# Shaping a nanobody against Helicobacter pylori beta-lactamase

The target is a beta-lactamase from Helicobacter pylori, possibly a single domain of it. The site comprises its N-terminal tail and the adjoining helices, where leucines lie among charged side chains.

Target sequence: MAEPNPEELFDLGMLSYNKQDFSKARKYFEKACNLKEGGGCGALGDLYENGEGVEKNSKKAAQFYSKACELKDGRGCGALGRLYYQNGQGVEKNLTKAAHFCSKACDLNDSEGCKNLGSLYYNGEGVKQDSKKAAALFEKACKLGDQEACEMLKELK

Starting nanobody: DVQLVESGGGLVQAGGSLRLSCAASGFTFSNYIMYWGRQAPGKGREWVSGIDPDGTTTAYASSVKGRFTISRDNAKNTLYLQMNNLKPEDTALYYCARVDDDDDSIESYWGQGTQVTVSS

Predicted starting complex, target first:
């Protein structure tokens, strides 16, 4: 009798995505994103990055991840940071921006964002090298469920 | 006439379990995506779990994943929600919903709900 709210639209999108019905997943994520549900915008970014239900388009993926990050979706921030770390993936490589967006993702409790920021500090990429900060970030990512970060923490003393 | 009738709610202690049922009539149940939602007093609607028409694909809100299980029996026109390890924050009116998805719009038809109250 009534239109689903933005969160319900995102979750219906995830249901369709799990069934690999990417055309329907895109429809739900578009409606969620248009209603300012950041997770919907991030999921659209994923569809364009991977070419699922749409032609692969890294530039559109970056645009949707940027919108997701503006809407406080930590996964979207982390994905945008990853694109700035990589070469030619919808944005020009920029390690300072990579660190900036990974930091925003980590502040929003995205475990992969914390792990990636930890790696940037460990290697001094886009930030001044700092193994103590790297260890703290790997610990936060590990506590948030990122098993790779747990292993990285063990390798640091 | 489309009807969705929820049952199985009640008072339960934290850590306990309940199984909700949603009896559907007046439409071809097996053609529709179904979901459970809930609403606590003074709060907005929260999506809990959804299931595709043939019952093979499901999704869960992060707050209930691992504790709740959605299922359907298309021969009995019934949707289920098994709720384990219940917490006081699960206290809400639980309702089932049918998703009407057509080319131009997405709408939900929902029942009146069944109350779940979890005491500490």
């Amino acid at each position: 009798m009534a239109e689903p709210n933005p969160e319900e639209l995102f979750d219906l999108g995830m249901l369709s995505y799990n069934k690999q019905d990417f055309s329907k997943a895109r429809k739900y994520f578009e409606k969620a994103c248009n209603l300012k549900e950041g997770g919907g915008c991030g999921a659209l970014g994923d569809l364009y990055e991977n070419g699922e239900g749409v032609e692969k388009n890294s530039k559109k993926a970056a645009q949707f991840y940027s919108k997701a990050c503006e809407l406080k979706d930590g996964r979207g921030c982390g994905a945008l940071g990853r694109l700035y770390y990589q070469n030619g993936q919808g944005v020009e490589k920029n390690l300072t921006k990579a660190a900036h967006f990974c930091s925003k993702a980590c502040d929003l409790n995205d475990s992969e964002g914390c792990k990636n920021l930890g790696s940037l500090y460990y290697n001094g990429e886009g930030v001044k090298q700092d193994s103590k900060k790297a260890a703290a970030l790997f610990e936060k990512a590990c506590k948030l469920g990122d098993q790779e970060a747990c292993e990285m923490l063990k390798e640091l003393k | 006439d489309v009807q969705l009738v929820e049952s199985g709610g009640g008072l339960v202690q934290a850590g306990g379990s309940l199984r909700l049922s949603c009896a559907a009539s007046g439409f071809t149940f097996s053609n529709y995506i179904m979901y459970w939602g809930r609403q606590a007093p003074g709060k907005g609607r929260e999506w809990v779990s959804g299931i595709d028409p043939d019952g093979t694909t499901t999704a869960y809100a992060s707050s209930v994943k691992g504790r709740f299980t959605i299922s359907r029996d298309n021969a009995k026109n019934t949707l289920y929600l098994q709720m384990n390890n219940l917490k006081p924050e699960d206290t809400a009116l639980y309702y089932c919903a049918r998703v009407d998805d057509d080319d131009d719009s997405i709408e939900s038809y929902w029942g009146q709900g069944t109350q779940v109250t979890v005491s500490s």

Target Leu9, Leu12 and Leu15 offer a hydrophobic surface, with acidic Glu8 and Asp11 and basic Lys19, Lys24 and Lys27 nearby. Numbering runs sequentially along each chain, without an antibody scheme.

All structures and binding effects here are computed, not measured. Each variant is built on and compared with the current lead, the best design so far.

## 1. Aspartate 52 to tryptophan

How is binding affected by changing the binder's aspartate 52 to tryptophan in CDR2, the second binding loop?

Prediction: Very negatively.

Asp52 forms a salt bridge with target Lys19, which tryptophan cannot reproduce. That loss may matter in this sequence, but the variant yields no reliable complex to show the cause. The starting design remains the lead.

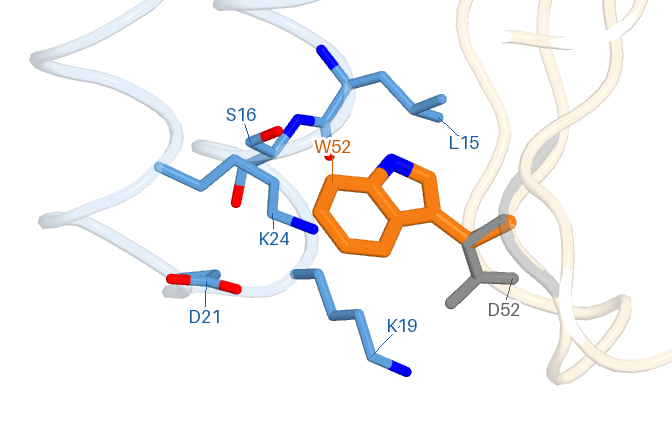
Aspartate 52 (gray) to tryptophan (orange), overlaid on the earlier pose, with target Leu15, Lys19 and Lys24 in blue. The close-ups each come from a single predicted structure, whose polar contacts are dashed; the text counts only contacts that most of the models share.

## 2. Tyrosine 109 to glutamine

What does swapping tyrosine 109 to glutamine in CDR3 do to the interaction?

Prediction: Nothing notable; the interaction holds.

Both side chains rest against target Met1, suggesting that this contact needs no aromatic ring. The swap is not kept.

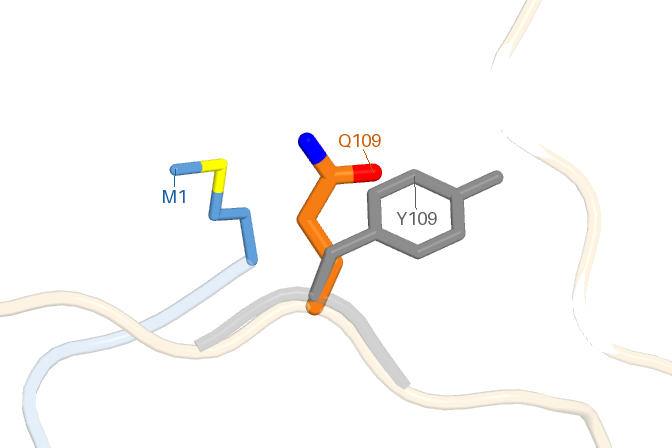
Tyrosine 109 to glutamine, beside target Met1.

## 3. Glutamate 107 to lysine

How would binding shift if CDR3 changed glutamate 107 to lysine?

Prediction: It would probably strengthen.

Glu107 lies against target Ala2, whereas Lys107 meets Met1. Lysine's long hydrocarbon stem may suit methionine; no new salt bridge appears to explain the gain. This variant becomes the current lead.

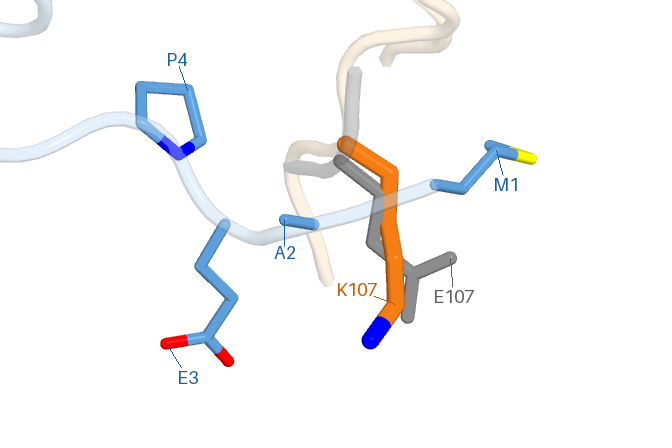
Glutamate 107 to lysine, with target Met1, Ala2, Glu3 and Pro4.

## 4. Isoleucine 106 to tyrosine

Would changing isoleucine 106 to tyrosine in CDR3 be a gain or a loss for binding?

Prediction: A large loss.

Ile106 nestles among target Pro4, Leu9, Lys27, Tyr28 and Lys31. The variant cannot be placed with confidence, perhaps because the bulky ring does not fit that space. Isoleucine stays.

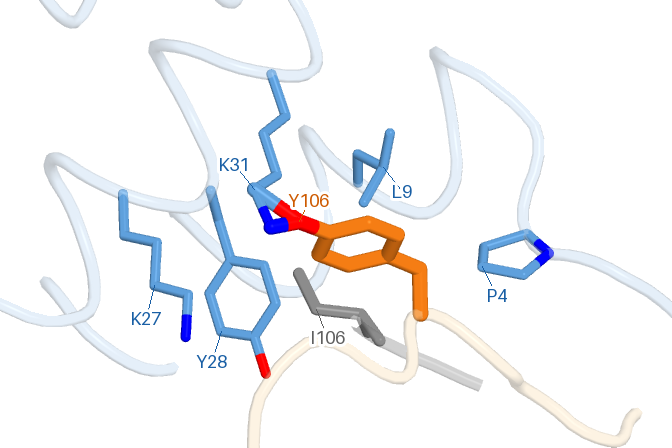
Isoleucine 106 to tyrosine, among target Pro4, Leu9, Lys27, Tyr28 and Lys31.

## 5. Tyrosine 109 to threonine

How is binding affected by swapping tyrosine 109 to threonine in CDR3?

Prediction: Negatively.

Tyrosine packs against target Met1, while threonine only grazes it. Since glutamine holds that contact, the short, branched threonine probably lacks the reach. The lead is unchanged.

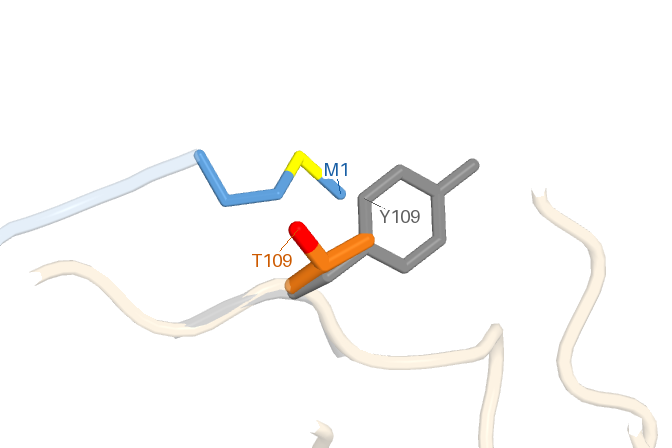
Tyrosine 109 to threonine, beside target Met1.

## 6. Isoleucine 33 to asparagine

What does changing isoleucine 33 to asparagine in CDR1 do to the interaction?

Prediction: It loosens the interaction greatly.

In the current lead, Ile33 only brushes target Leu12, Leu15, Lys24 and Tyr28, yet the variant has no dependable pose. Such light contacts hardly explain the size of the drop, though a polar amide may be unwelcome beside leucines. The swap is dropped.

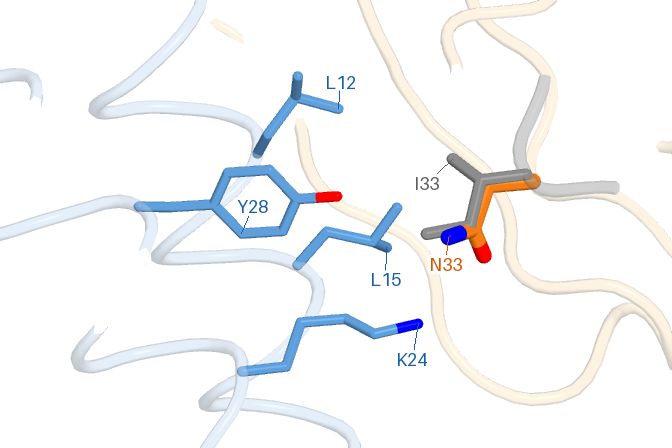
Isoleucine 33 to asparagine, overlaid on the earlier pose, with target Leu12, Leu15, Lys24 and Tyr28.

## 7. Lysine 107 to serine

How would binding shift if CDR3 changed lysine 107 to serine?

Prediction: It would likely weaken sharply.

Lys107 leans on target Met1, and with serine no convincing complex emerges. Glutamate and lysine both reach the target's tail despite their opposite charges, so length may be what serine lacks. Lysine stays.

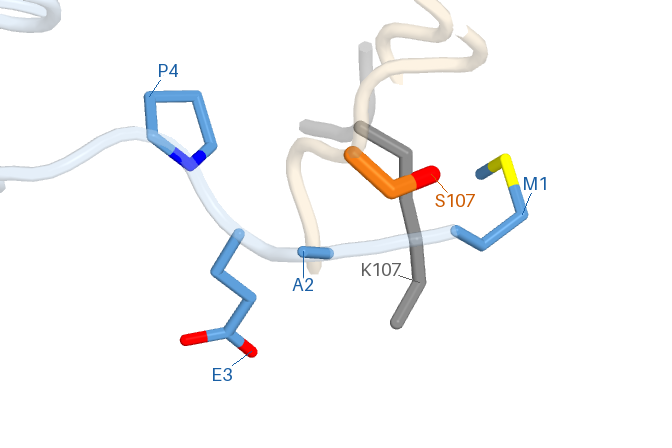
Lysine 107 to serine, with target Met1, Ala2, Glu3 and Pro4.

## 8. Alanine 59 to arginine

Would swapping alanine 59 to arginine in CDR2 be a gain or a loss?

Prediction: A heavy loss.

Alanine's methyl group sits against target Leu15. A long, charged arginine plausibly crowds this hydrophobic contact, although the variant's placement is too uncertain to confirm it. The lead keeps alanine.

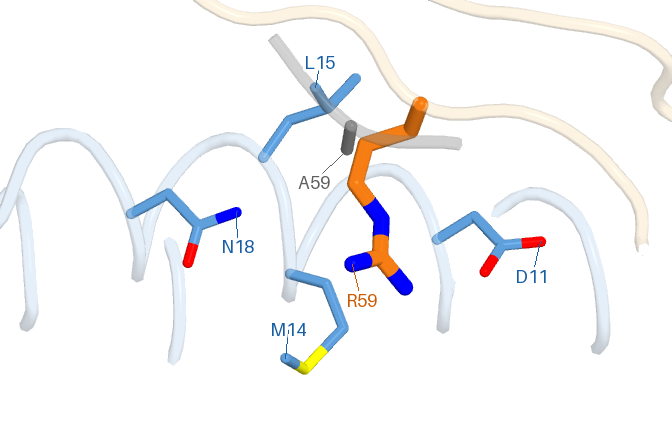
Alanine 59 to arginine, near target Asp11, Met14, Leu15 and Asn18.

## 9. Isoleucine 106 to leucine

How is binding affected by changing isoleucine 106 to leucine in CDR3?

Prediction: Very negatively.

Leucine matches isoleucine in size and hydrophobicity but branches one carbon farther out. Like tyrosine, it gives no trustworthy pose, suggesting that the pocket around target Leu9 and Tyr28 selects for shape. Isoleucine is retained.

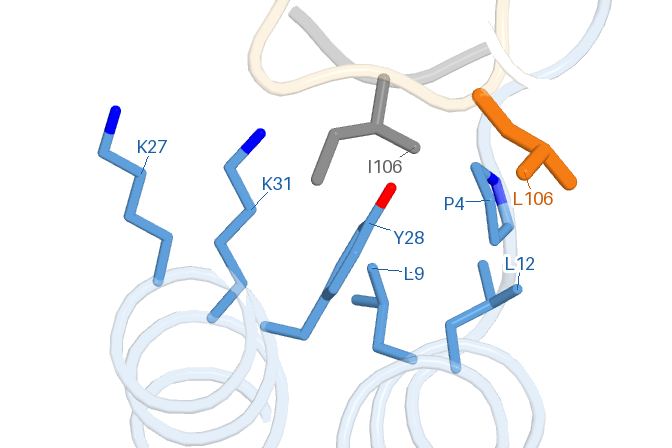
Isoleucine 106 to leucine, among target Pro4, Leu9, Leu12 and Tyr28.

## 10. Isoleucine 33 to leucine and isoleucine 106 to leucine

What does pairing isoleucine 33 to leucine in CDR1 with isoleucine 106 to leucine in CDR3 do to the interaction?

Prediction: It loosens the interaction severely.

The pair alters both a light contact near target Leu15 and the pocket by Tyr28, and no reliable complex results. The swap at 106 is damaging alone, so all we learn of Leu33 is that it offers no rescue. Neither is kept.

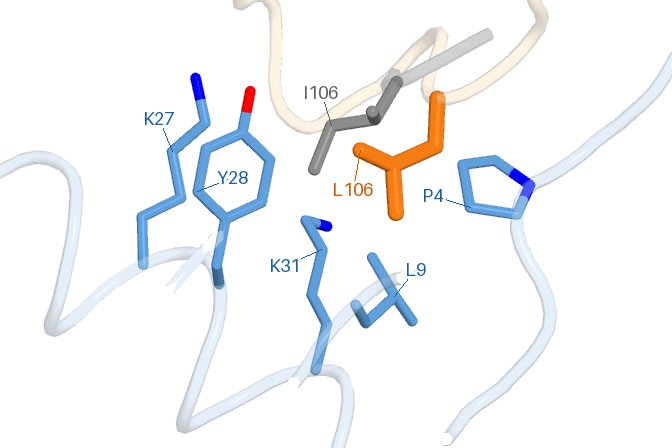
Isoleucine 106 to leucine in the double variant, with target Pro4, Leu9 and Tyr28.

## 11. Aspartate 101 to leucine

How would binding shift if CDR3 changed aspartate 101 to leucine?

Prediction: It would likely become much weaker.

Asp101 makes a salt bridge to target Lys27 and a hydrogen bond to Tyr28. Leucine's side chain can make neither, which may be why the variant finds no clear pose. Aspartate stays.

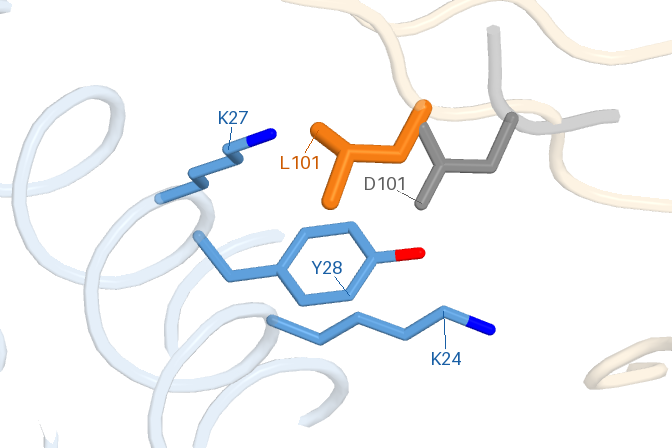
Aspartate 101 to leucine, facing target Lys24, Lys27 and Tyr28.

## 12. Serine 108 to tryptophan

Would swapping serine 108 to tryptophan in CDR3 be a gain or a loss?

Prediction: A major loss.

Ser108 and target Ala2 share a hydrogen bond between their backbones. That requires the chains to lie close, and a large indole ring may force them apart. The variant lacks a credible pose and is set aside.

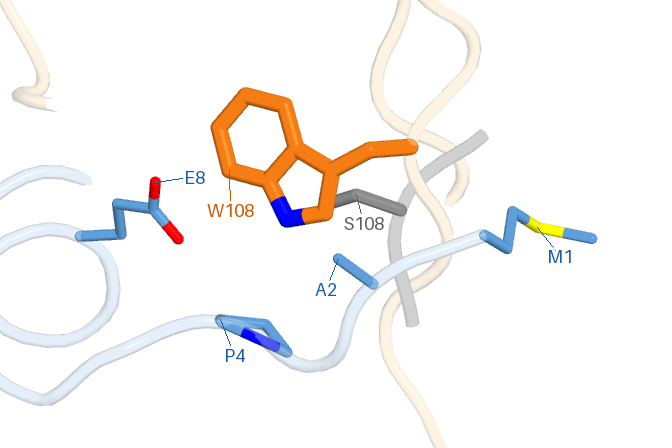
Serine 108 to tryptophan, near target Met1, Ala2, Pro4 and Glu8.

## 13. Tyrosine 35 to lysine

How is binding affected by changing tyrosine 35 to lysine in CDR1?

Prediction: Very negatively.

Tyr35 makes glancing contact with target Glu8 and Leu12. Lysine could in principle pair with the glutamate, but no dependable complex forms, possibly because burying a charge beside leucine costs too much. The lead stands.

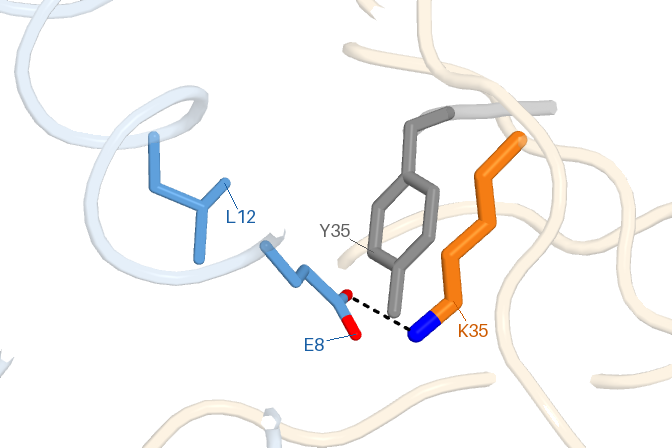
Tyrosine 35 to lysine, beside target Glu8 and Leu12.

## 14. Threonine 57 to aspartate

What does swapping threonine 57 to aspartate in CDR2 do to the interaction?

Prediction: It loosens the interaction drastically.

Thr57 rests on target Asn18 and Lys19, while the variant's position is unresolved. Threonine's packing may be worth more here than another negative charge near the lysine, which binder Asp52 already engages. Threonine stays.

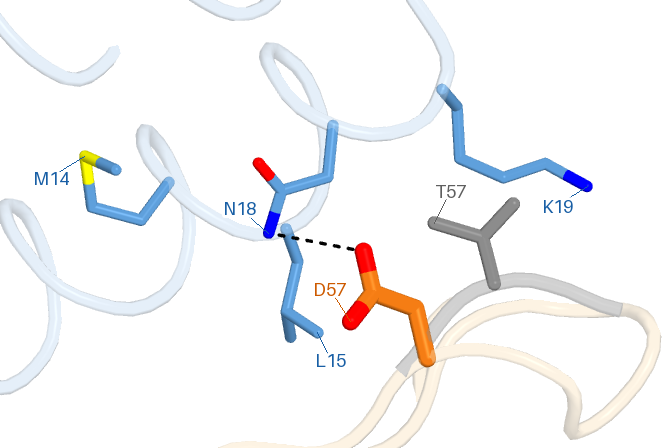
Threonine 57 to aspartate, with target Met14, Leu15, Asn18 and Lys19.

## 15. Tyrosine 35 to leucine

How would binding shift if CDR1 changed tyrosine 35 to leucine?

Prediction: It would likely weaken.

Leu35 packs against target Glu8, and binder Ile33, Trp47 and Ala59 gain contacts with target Leu12, Phe10 and Met14, respectively. However, Trp47 loses its packing against target Glu8, Asp52 its packing against Lys19, and Asp102 its backbone hydrogen bond to Lys27. The rearrangement seems to cost more than it returns, and the swap is dropped.

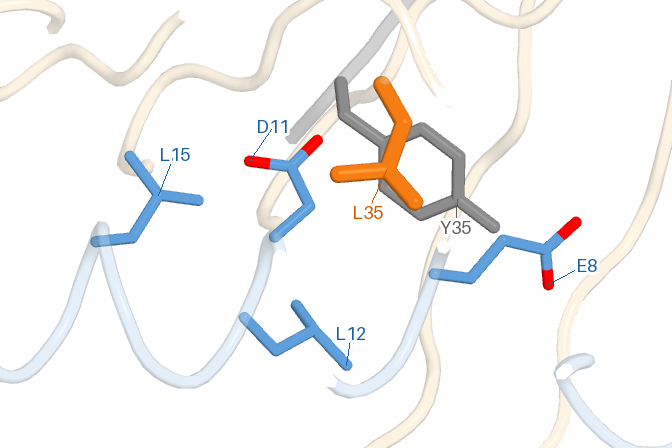
Tyrosine 35 to leucine, with target Glu8, Asp11, Leu12 and Leu15.

## 16. Serine 108 to alanine and tyrosine 109 to leucine

Would changing serine 108 to alanine and tyrosine 109 to leucine, both in CDR3, be a gain or a loss?

Prediction: A gain.

Ala108 preserves the backbone hydrogen bond with target Ala2, and Leu109 still lies against Met1. Elsewhere, binder Tyr35 settles onto target Glu8. A small residue followed by a hydrophobic one may suit the tail, but neither swap can be credited alone. Both join Lys107 in the current lead.

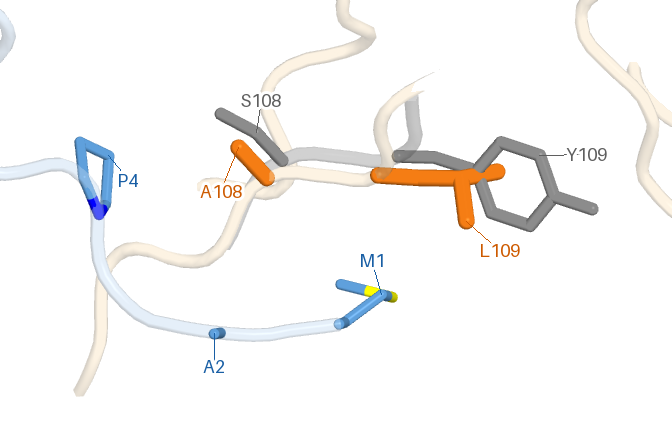
Serine 108 to alanine and tyrosine 109 to leucine, with target Met1, Ala2 and Pro4.

## 17. Isoleucine 33 to phenylalanine

How is binding affected by swapping isoleucine 33 to phenylalanine in CDR1?

Prediction: It isn't, really.

Isoleucine skims target Leu12, Leu15 and Tyr28, whereas phenylalanine presses against Leu15 and Lys19. The position appears to tolerate a larger hydrophobic group without profiting from it. The lead keeps isoleucine.

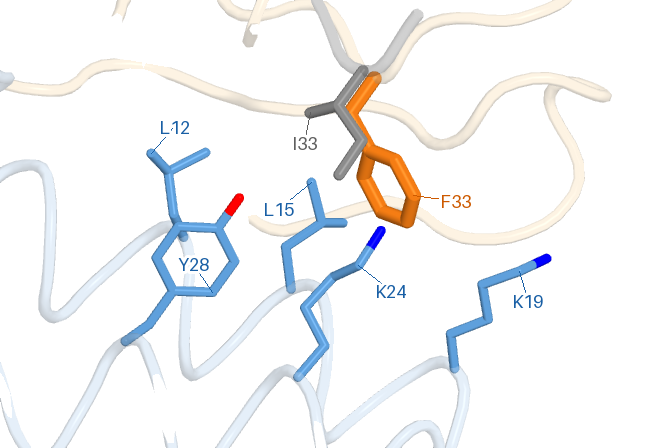
Isoleucine 33 to phenylalanine, near target Leu12, Leu15, Lys19 and Tyr28.

## 18. Aspartate 52 to tryptophan

What does changing aspartate 52 to tryptophan in CDR2 of the current lead do to the interaction?

Prediction: It tightens the interaction.

The salt bridge from Asp52 to target Lys19 goes, but Trp52 spreads across Leu15, Ser16, Lys19, Asp21 and Lys24. Binder Thr56 gains a hydrogen bond to target Lys19, and binder Asp101 now packs against Tyr28. Broad contact plausibly outweighs the lost charge pair, and the swap is kept.

The same swap fares very badly in variant 1. The two backgrounds differ only at binder positions 107 to 109, so a better-seated CDR3 may be what allows it here.

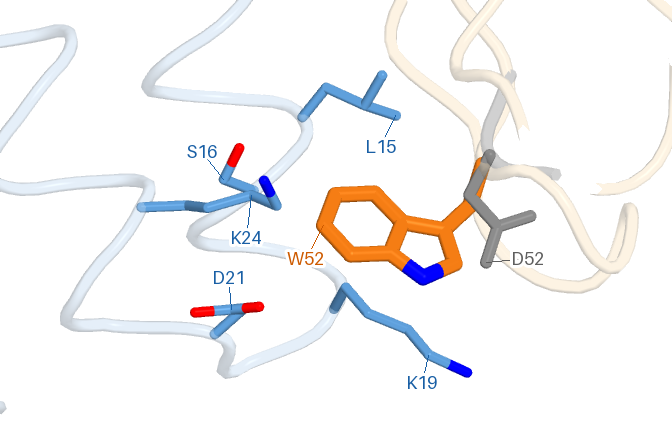
Aspartate 52 to tryptophan, with target Leu15, Ser16, Lys19, Asp21 and Lys24.

## The resulting design

Variant 18 is the best overall, carrying Trp52, Lys107, Ala108 and Leu109. It is predicted to bind far better than the starting nanobody, with a confidently modelled interface.

Final sequence: DVQLVESGGGLVQAGGSLRLSCAASGFTFSNYIMYWGRQAPGKGREWVSGIWPDGTTTAYASSVKGRFTISRDNAKNTLYLQMNNLKPEDTALYYCARVDDDDDSIKALWGQGTQVTVSS

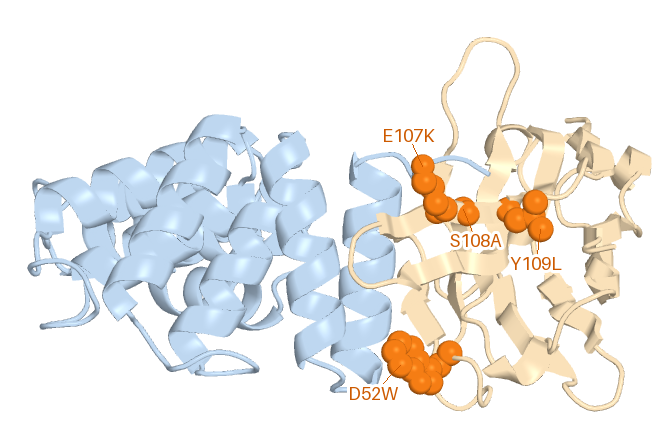
The whole final complex, with the target pale blue, the binder pale orange and the changed side chains as orange spheres.

## What this target wants

Along the target's tail, the predictions favor a long side chain at binder position 107, lysine above glutamate, a small residue at 108 where the backbones pair, and enough reach at 109 to meet Met1. Serine at 107, tryptophan at 108 and threonine at 109 are disfavored.

Against the helices, they favor isoleucine at binder position 106, where even leucine fares badly, and aspartate at 101 facing target Lys24, Lys27 and Tyr28. The binder also does best with a hydrophobic residue at 33, tyrosine at 35, threonine at 57 and a small alanine at 59. Tryptophan at 52 is favored only with the revised CDR3. Framework Arg45 and Trp47 meet target Glu8, and binder Asp54 pairs with target Lys19, though no variant tests these three.

Finally, the predictions discourage adding charge at binder positions 35, 57 or 59, even with an opposite charge nearby on the target.